Shaping a minibinder for Stage 0 sporulation protein A homolog

A lone tyrosine, set on a strand among leucines and charged side chains, is the only aromatic residue at the site considered here. The target is the bacterial Stage 0 sporulation protein A homolog, possibly a single domain of it, and the binder is a helical protein of 87 residues.

Target sequence: MKKTILVIDDSPFVVNQIKEITAHTEYEVIGHAKTGEAGIEIFKELHPDIITLDIIMPGIDGMETAKEILNLDADANILMLSSLCDNGTLEEVKSIGLKYLLPKPIEAGLLLATFELLTKR

Starting binder: SKEKEREARELVEDHLRLAKKVLKSFGKEEKADEVTKFMRDNLDDEEAFEKFLEEKFPPRLARALLTIFVMLSGGEDVKEFKDKILQ

All structures and binding outcomes here are computed, and none is measured. Each mutant is built on the working design, the best binder so far, and substitutions always refer to the binder.

Q: Does H15T/E46N bring about stronger binding than the starting design shows?

A: No, predicted binding is about the same. His15 on helix 1 becomes a smaller threonine, and Glu46 on helix 3 loses its charge. Neither binder can be placed reliably on the target, so there are no contacts to compare, and the starting design stays.

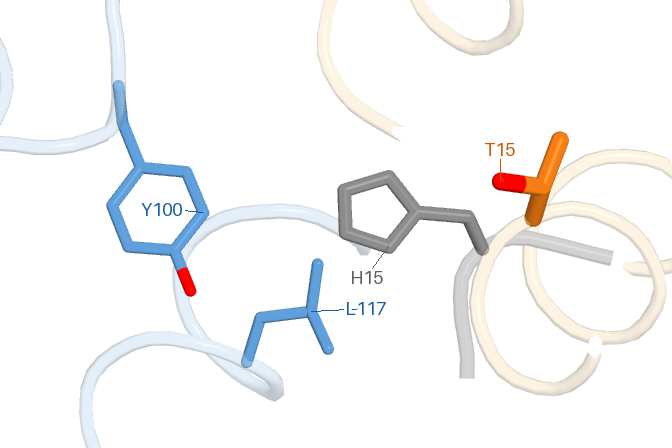
H15T is shown near target Tyr100 and Leu117, with the old side chain gray, the new one orange and target residues blue. These views use one predicted model apiece and draw its polar contacts as dashes; only those that persist from model to model count as bonds in the text.

Q: What is L18F predicted to do to complex formation?

A: Complex formation is predicted to be disfavoured, so the binder keeps Leu18 on helix 1. A rigid aromatic ring may be harder to accommodate than leucine, although neither version docks clearly enough to show this.

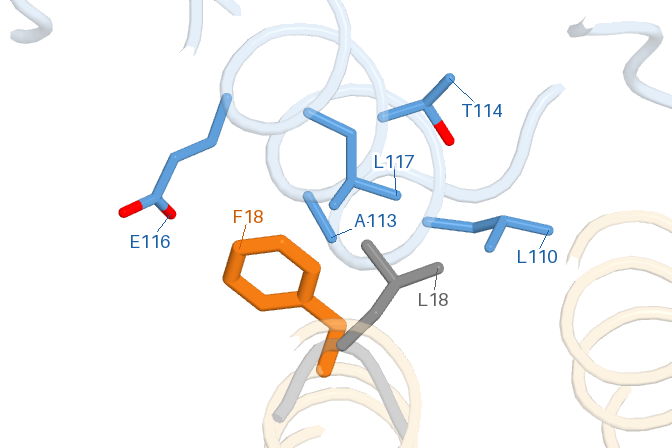
L18F is shown with target Leu110, Ala113, Thr114, Glu116 and Leu117.

Q: Is R17Y/S25A tolerated without loss of affinity?

A: Yes, with predicted affinity essentially unchanged. Helix 1 trades a positive charge for an aromatic ring and loses a serine hydroxyl. The binder's placement remains uncertain, and the pair is set aside.

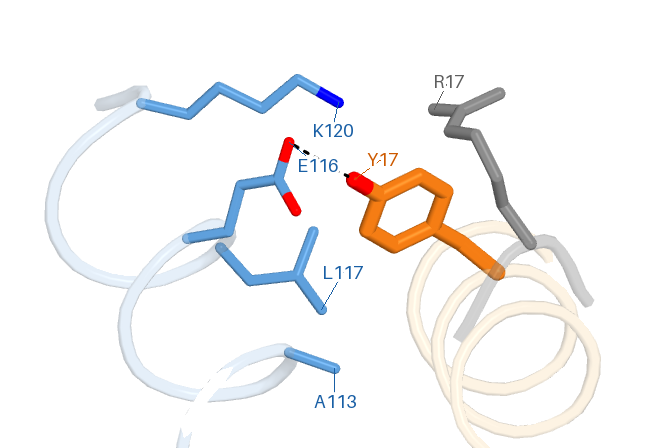
R17Y is shown with target Ala113, Glu116, Leu117 and Lys120.

Q: How should the I68M mutant rank against the working design in binding the target?

A: Level with it, by prediction. A branched hydrophobic residue on helix 4 becomes a flexible one, with no dependable contacts before or after. Ile68 stays.

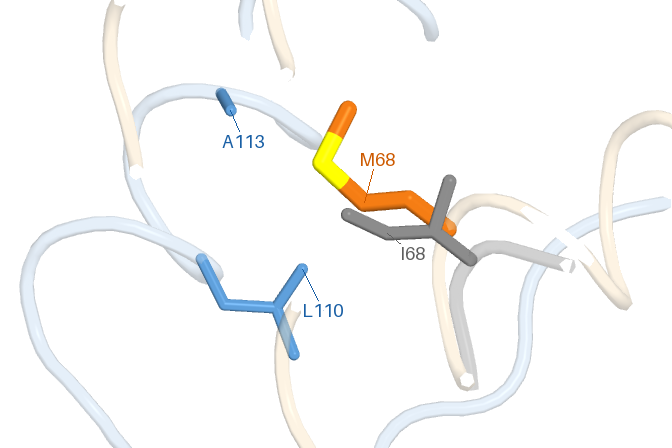
I68M is shown with target Leu110 and Ala113.

Q: How does E46Q fare against the target compared with the working design?

A: It is predicted to fare about equally. As with asparagine earlier, a neutral amide at this helix 3 position leaves the binding mode unresolved. The binder retains Glu46.

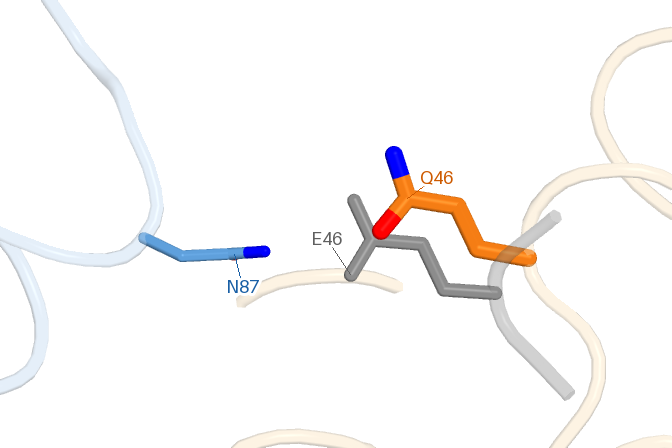
E46Q is shown with target Asn87.

Q: Does E47K/G74E give stronger binding than the working design?

A: No, computed binding roughly matches it. The pair reverses a charge on helix 3 and adds an acid to helix 4. No clear docking arrangement emerges, and neither substitution is kept.

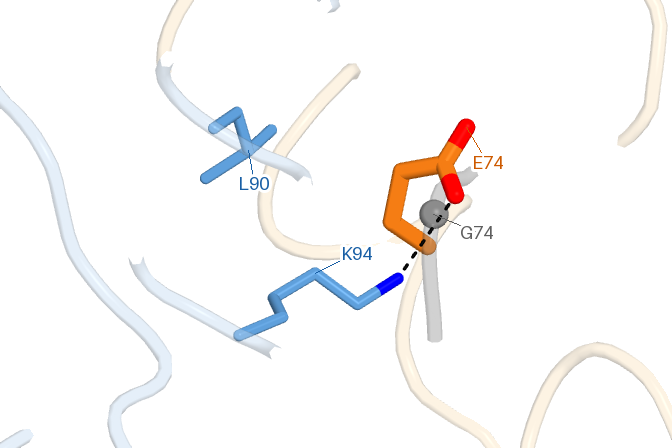
G74E is shown with target Leu90 and Lys94.

Q: What effect should R63V/G74L have on complex formation?

A: It is predicted to leave complex formation largely unaffected. Two new hydrophobic side chains on helix 4 do not settle the binder onto the target, and the working design is unchanged.

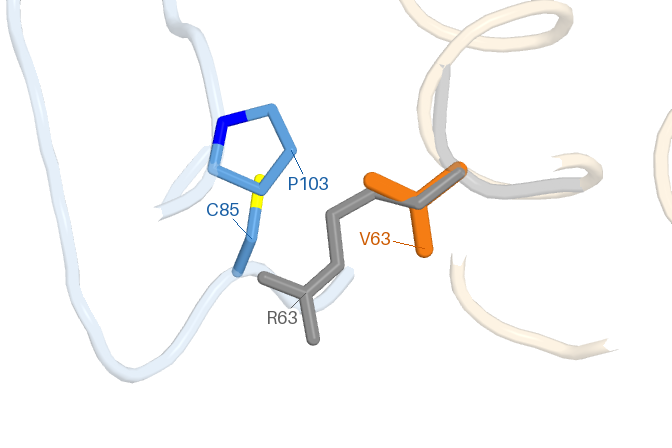
R63V is shown with target Cys85 and Pro103, with the old binder laid onto the new pose.

Q: Can the binder take R60M without losing affinity?

A: Yes, expected affinity is about the same. Methionine keeps a long side chain on helix 4 but removes its charge. With no trustworthy placement, contacts offer no explanation. Arg60 remains.

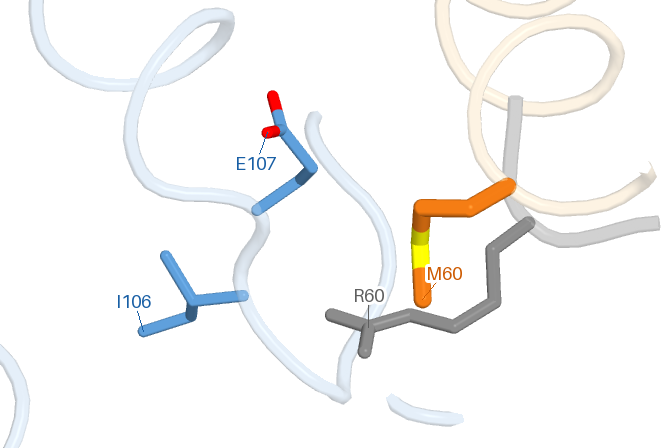
R60M is shown with target Ile106 and Glu107.

Q: Where does A62T/G74H rank relative to the working design?

A: Above it in predicted binding. The binder now has a well-defined position, with His74 on helix 4 resting against target Asn87, Leu90 and Lys94. Thr62, on the same helix, makes no consistent target contact.

Histidine offers a flat ring and polar nitrogens, which may suit this mixed patch better than the glutamate or leucine tried earlier. Each came with a different second substitution, however, so His74 cannot take sole credit. Both A62T and G74H enter the working design.

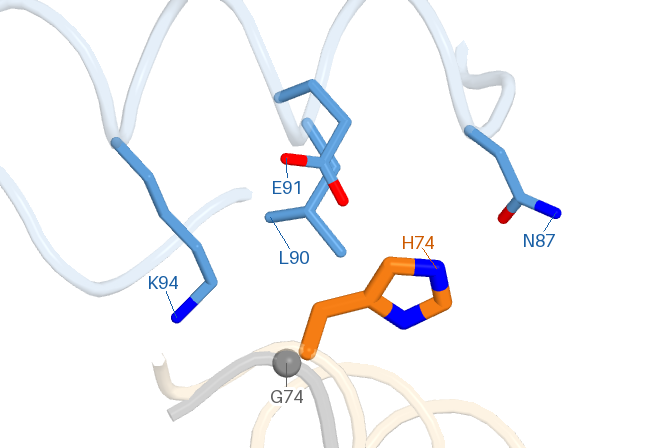
G74H is shown with target Asn87, Leu90, Glu91 and Lys94.

Q: How does K21H/R63Y fare compared with the working design?

A: It is predicted to fare worse. In the working design, Lys21 on helix 1 lies against target Glu116 and forms a salt bridge with it, while Arg63 on helix 4 hydrogen-bonds to the backbone of target Pro105. The mutant no longer docks reliably. Losing these long, positive side chains plausibly removes useful anchors, though their separate effects are unknown. The pair is dropped.

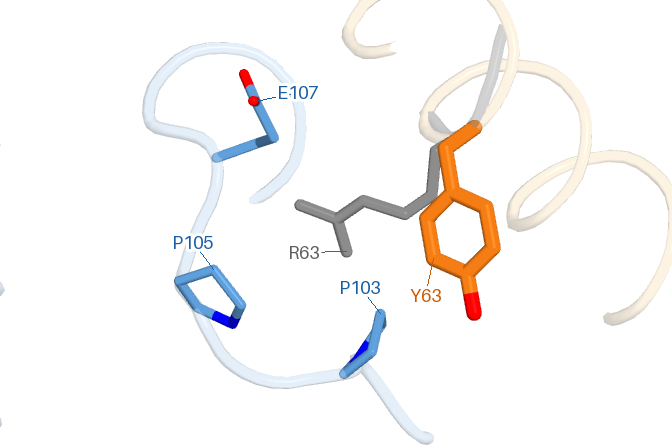
R63Y is shown with target Pro103, Pro105 and Glu107, with the mutant laid onto the earlier design's pose.

Q: Does K31L strengthen binding over the working design?

A: No, modelled binding is about equal. Neither lysine nor leucine at this helix 2 position steadily touches the target. Elsewhere, binder Leu18, Thr67 and Met71 gain contacts with target Leu110, Pro103 and Leu90, respectively, without lifting the ranking. Lys31 stays.

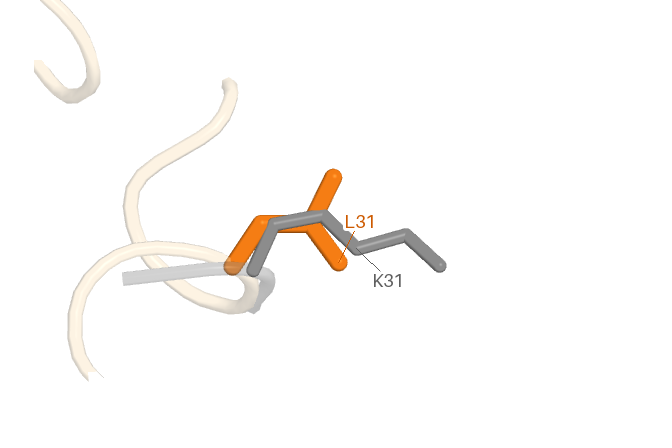
K31L is shown with no target residue close enough to be drawn.

Q: What is the predicted outcome of L66M/V70N for complex formation?

A: Complex formation is predicted to be favoured. Both positions lie on helix 4, where residue 66 has no lasting target contact as either leucine or methionine. Val70 grazes target Asn87 and Leu90, whereas Asn70 grazes only the leucine. These contacts do not explain the gain, and neither substitution is tested alone. Both are carried forward.

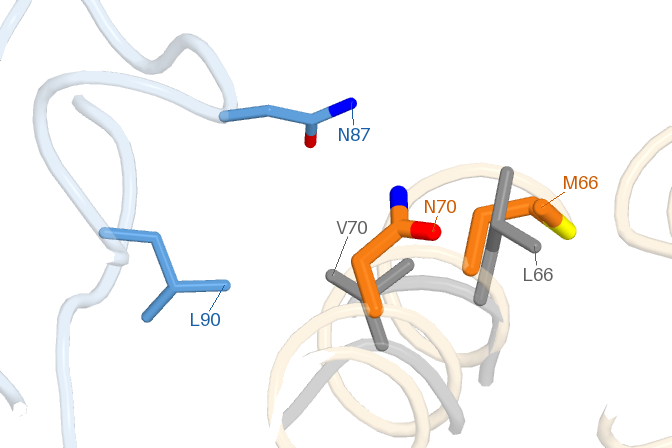
V70N and L66M are shown with target Asn87 and Leu90.

Q: Is R17L tolerated without a drop in affinity?

A: Yes, and predicted affinity even improves. Arg17 on helix 1 holds its positive charge close to that of target Lys120, while the neutral Leu17 lightly brushes target Leu117. Relief of repulsion is a likely contributor. The earlier R17Y also removes the charge and brings no gain, but it comes with S25A in a binder lacking a settled position, so context or side-chain shape may matter too. R17L joins the working design.

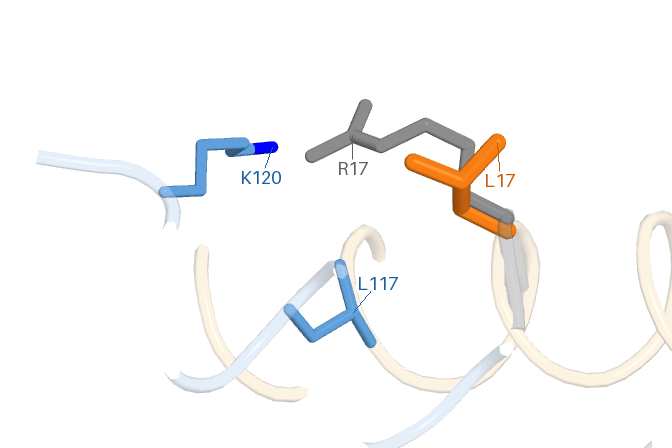
R17L is shown with target Leu117 and Lys120.

Q: How should H15L/V22Y be ranked against the working design?

A: Far below it in predicted binding. On helix 1, Leu15 presses against target Tyr100, which His15 only skims. Val22 sits against target Leu110, and Tyr22 extends that contact to target Glu107 and Gly109. Binder Leu11 gains packing and Asp14 a salt bridge with target Lys99, and binder Leu17 settles onto target Leu117.

Against these gains, binder Lys21 loses contact with target Ala113, and binder Met71 with target Leu102. The bulky tyrosine may shift the binder out of a better fit, but either substitution could be responsible. Added contacts need not make a better interface, and the pair is discarded.

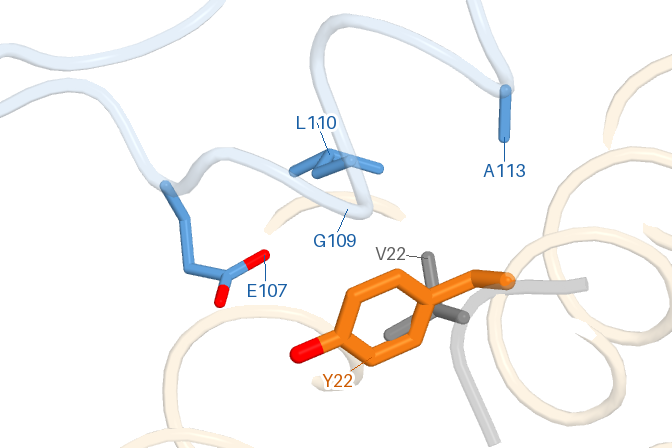
V22Y is shown with target Glu107, Gly109, Leu110 and Ala113.

Q: Briefly, how does R60K fare beside the working design?

A: About equally, according to the prediction. Arg60 on helix 4 forms a salt bridge with target Glu107, while Lys60 simply lies against it. The retained positive charge may be enough, or this bridge may contribute little. Arg60 is kept.

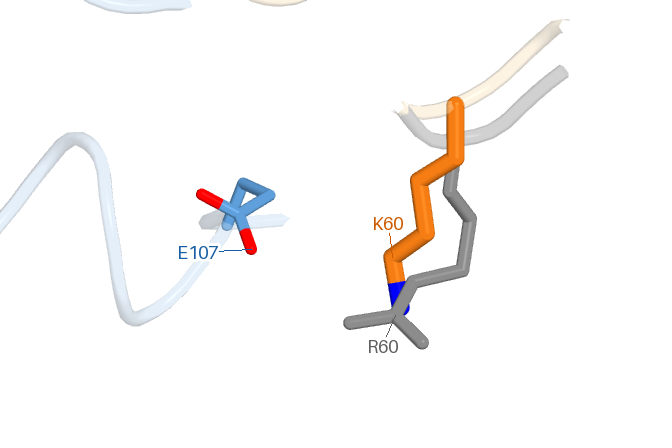
R60K is shown with target Glu107.

Q: Does G75D lead to stronger binding than that of the working design?

A: Yes, stronger binding is predicted. Gly75, in the loop after helix 4, makes only glancing contact with target Lys94. Asp75 rests against that lysine and forms a salt bridge with it, and binder Leu11 gains contact with target Lys99. Pairing an acid with a nearby positive charge probably accounts for the improvement, and G75D is adopted.

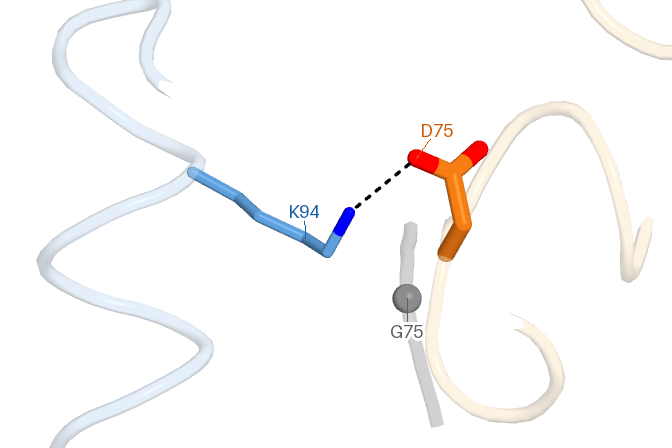
G75D is shown with target Lys94.

The best design overall carries R17L/A62T/L66M/V70N/G74H/G75D. It ranks far above the start in predicted binding, and its interface is modelled with confidence.

Final binder: SKEKEREARELVEDHLLLAKKVLKSFGKEEKADEVTKFMRDNLDDEEAFEKFLEEKFPPRLTRALMTIFNMLSHDEDVKEFKDKILQ

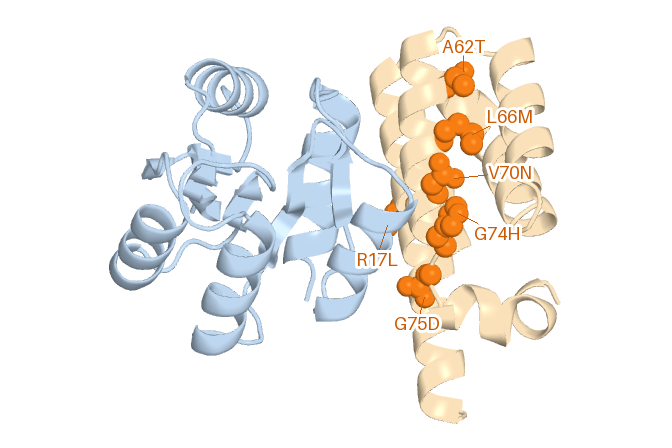
The whole final complex is shown with the target pale blue, the binder pale orange and side chains that differ from the start as orange spheres.

The predictions favour a binder that covers the target's hydrophobic surface with mostly aliphatic side chains. Target Leu110 is central, meeting binder Leu18, Val22, Thr67 and Ile68. Binder Leu17 and Leu18 cover target Leu117, while the flexible binder Met71 spans target Leu90, Tyr100, Leu101 and Leu102.

Around this core, they favour complementary polar groups. Binder Asp14 and Asp75 pair with target Lys120 and Lys94, respectively, and binder Lys21 and Arg60 with target Glu116 and Glu107. Binder His74 hydrogen-bonds to target Asn87. Several of these roles rest on the modelled structure alone.

The predictions argue against a positive charge at binder position 17, beside target Lys120, and against phenylalanine at position 18, though that is tried only before the binder docks clearly. They also disfavour replacing binder Lys21 and Arg63 together with histidine and tyrosine and, most strongly, combining leucine at position 15 with a bulky tyrosine at position 22.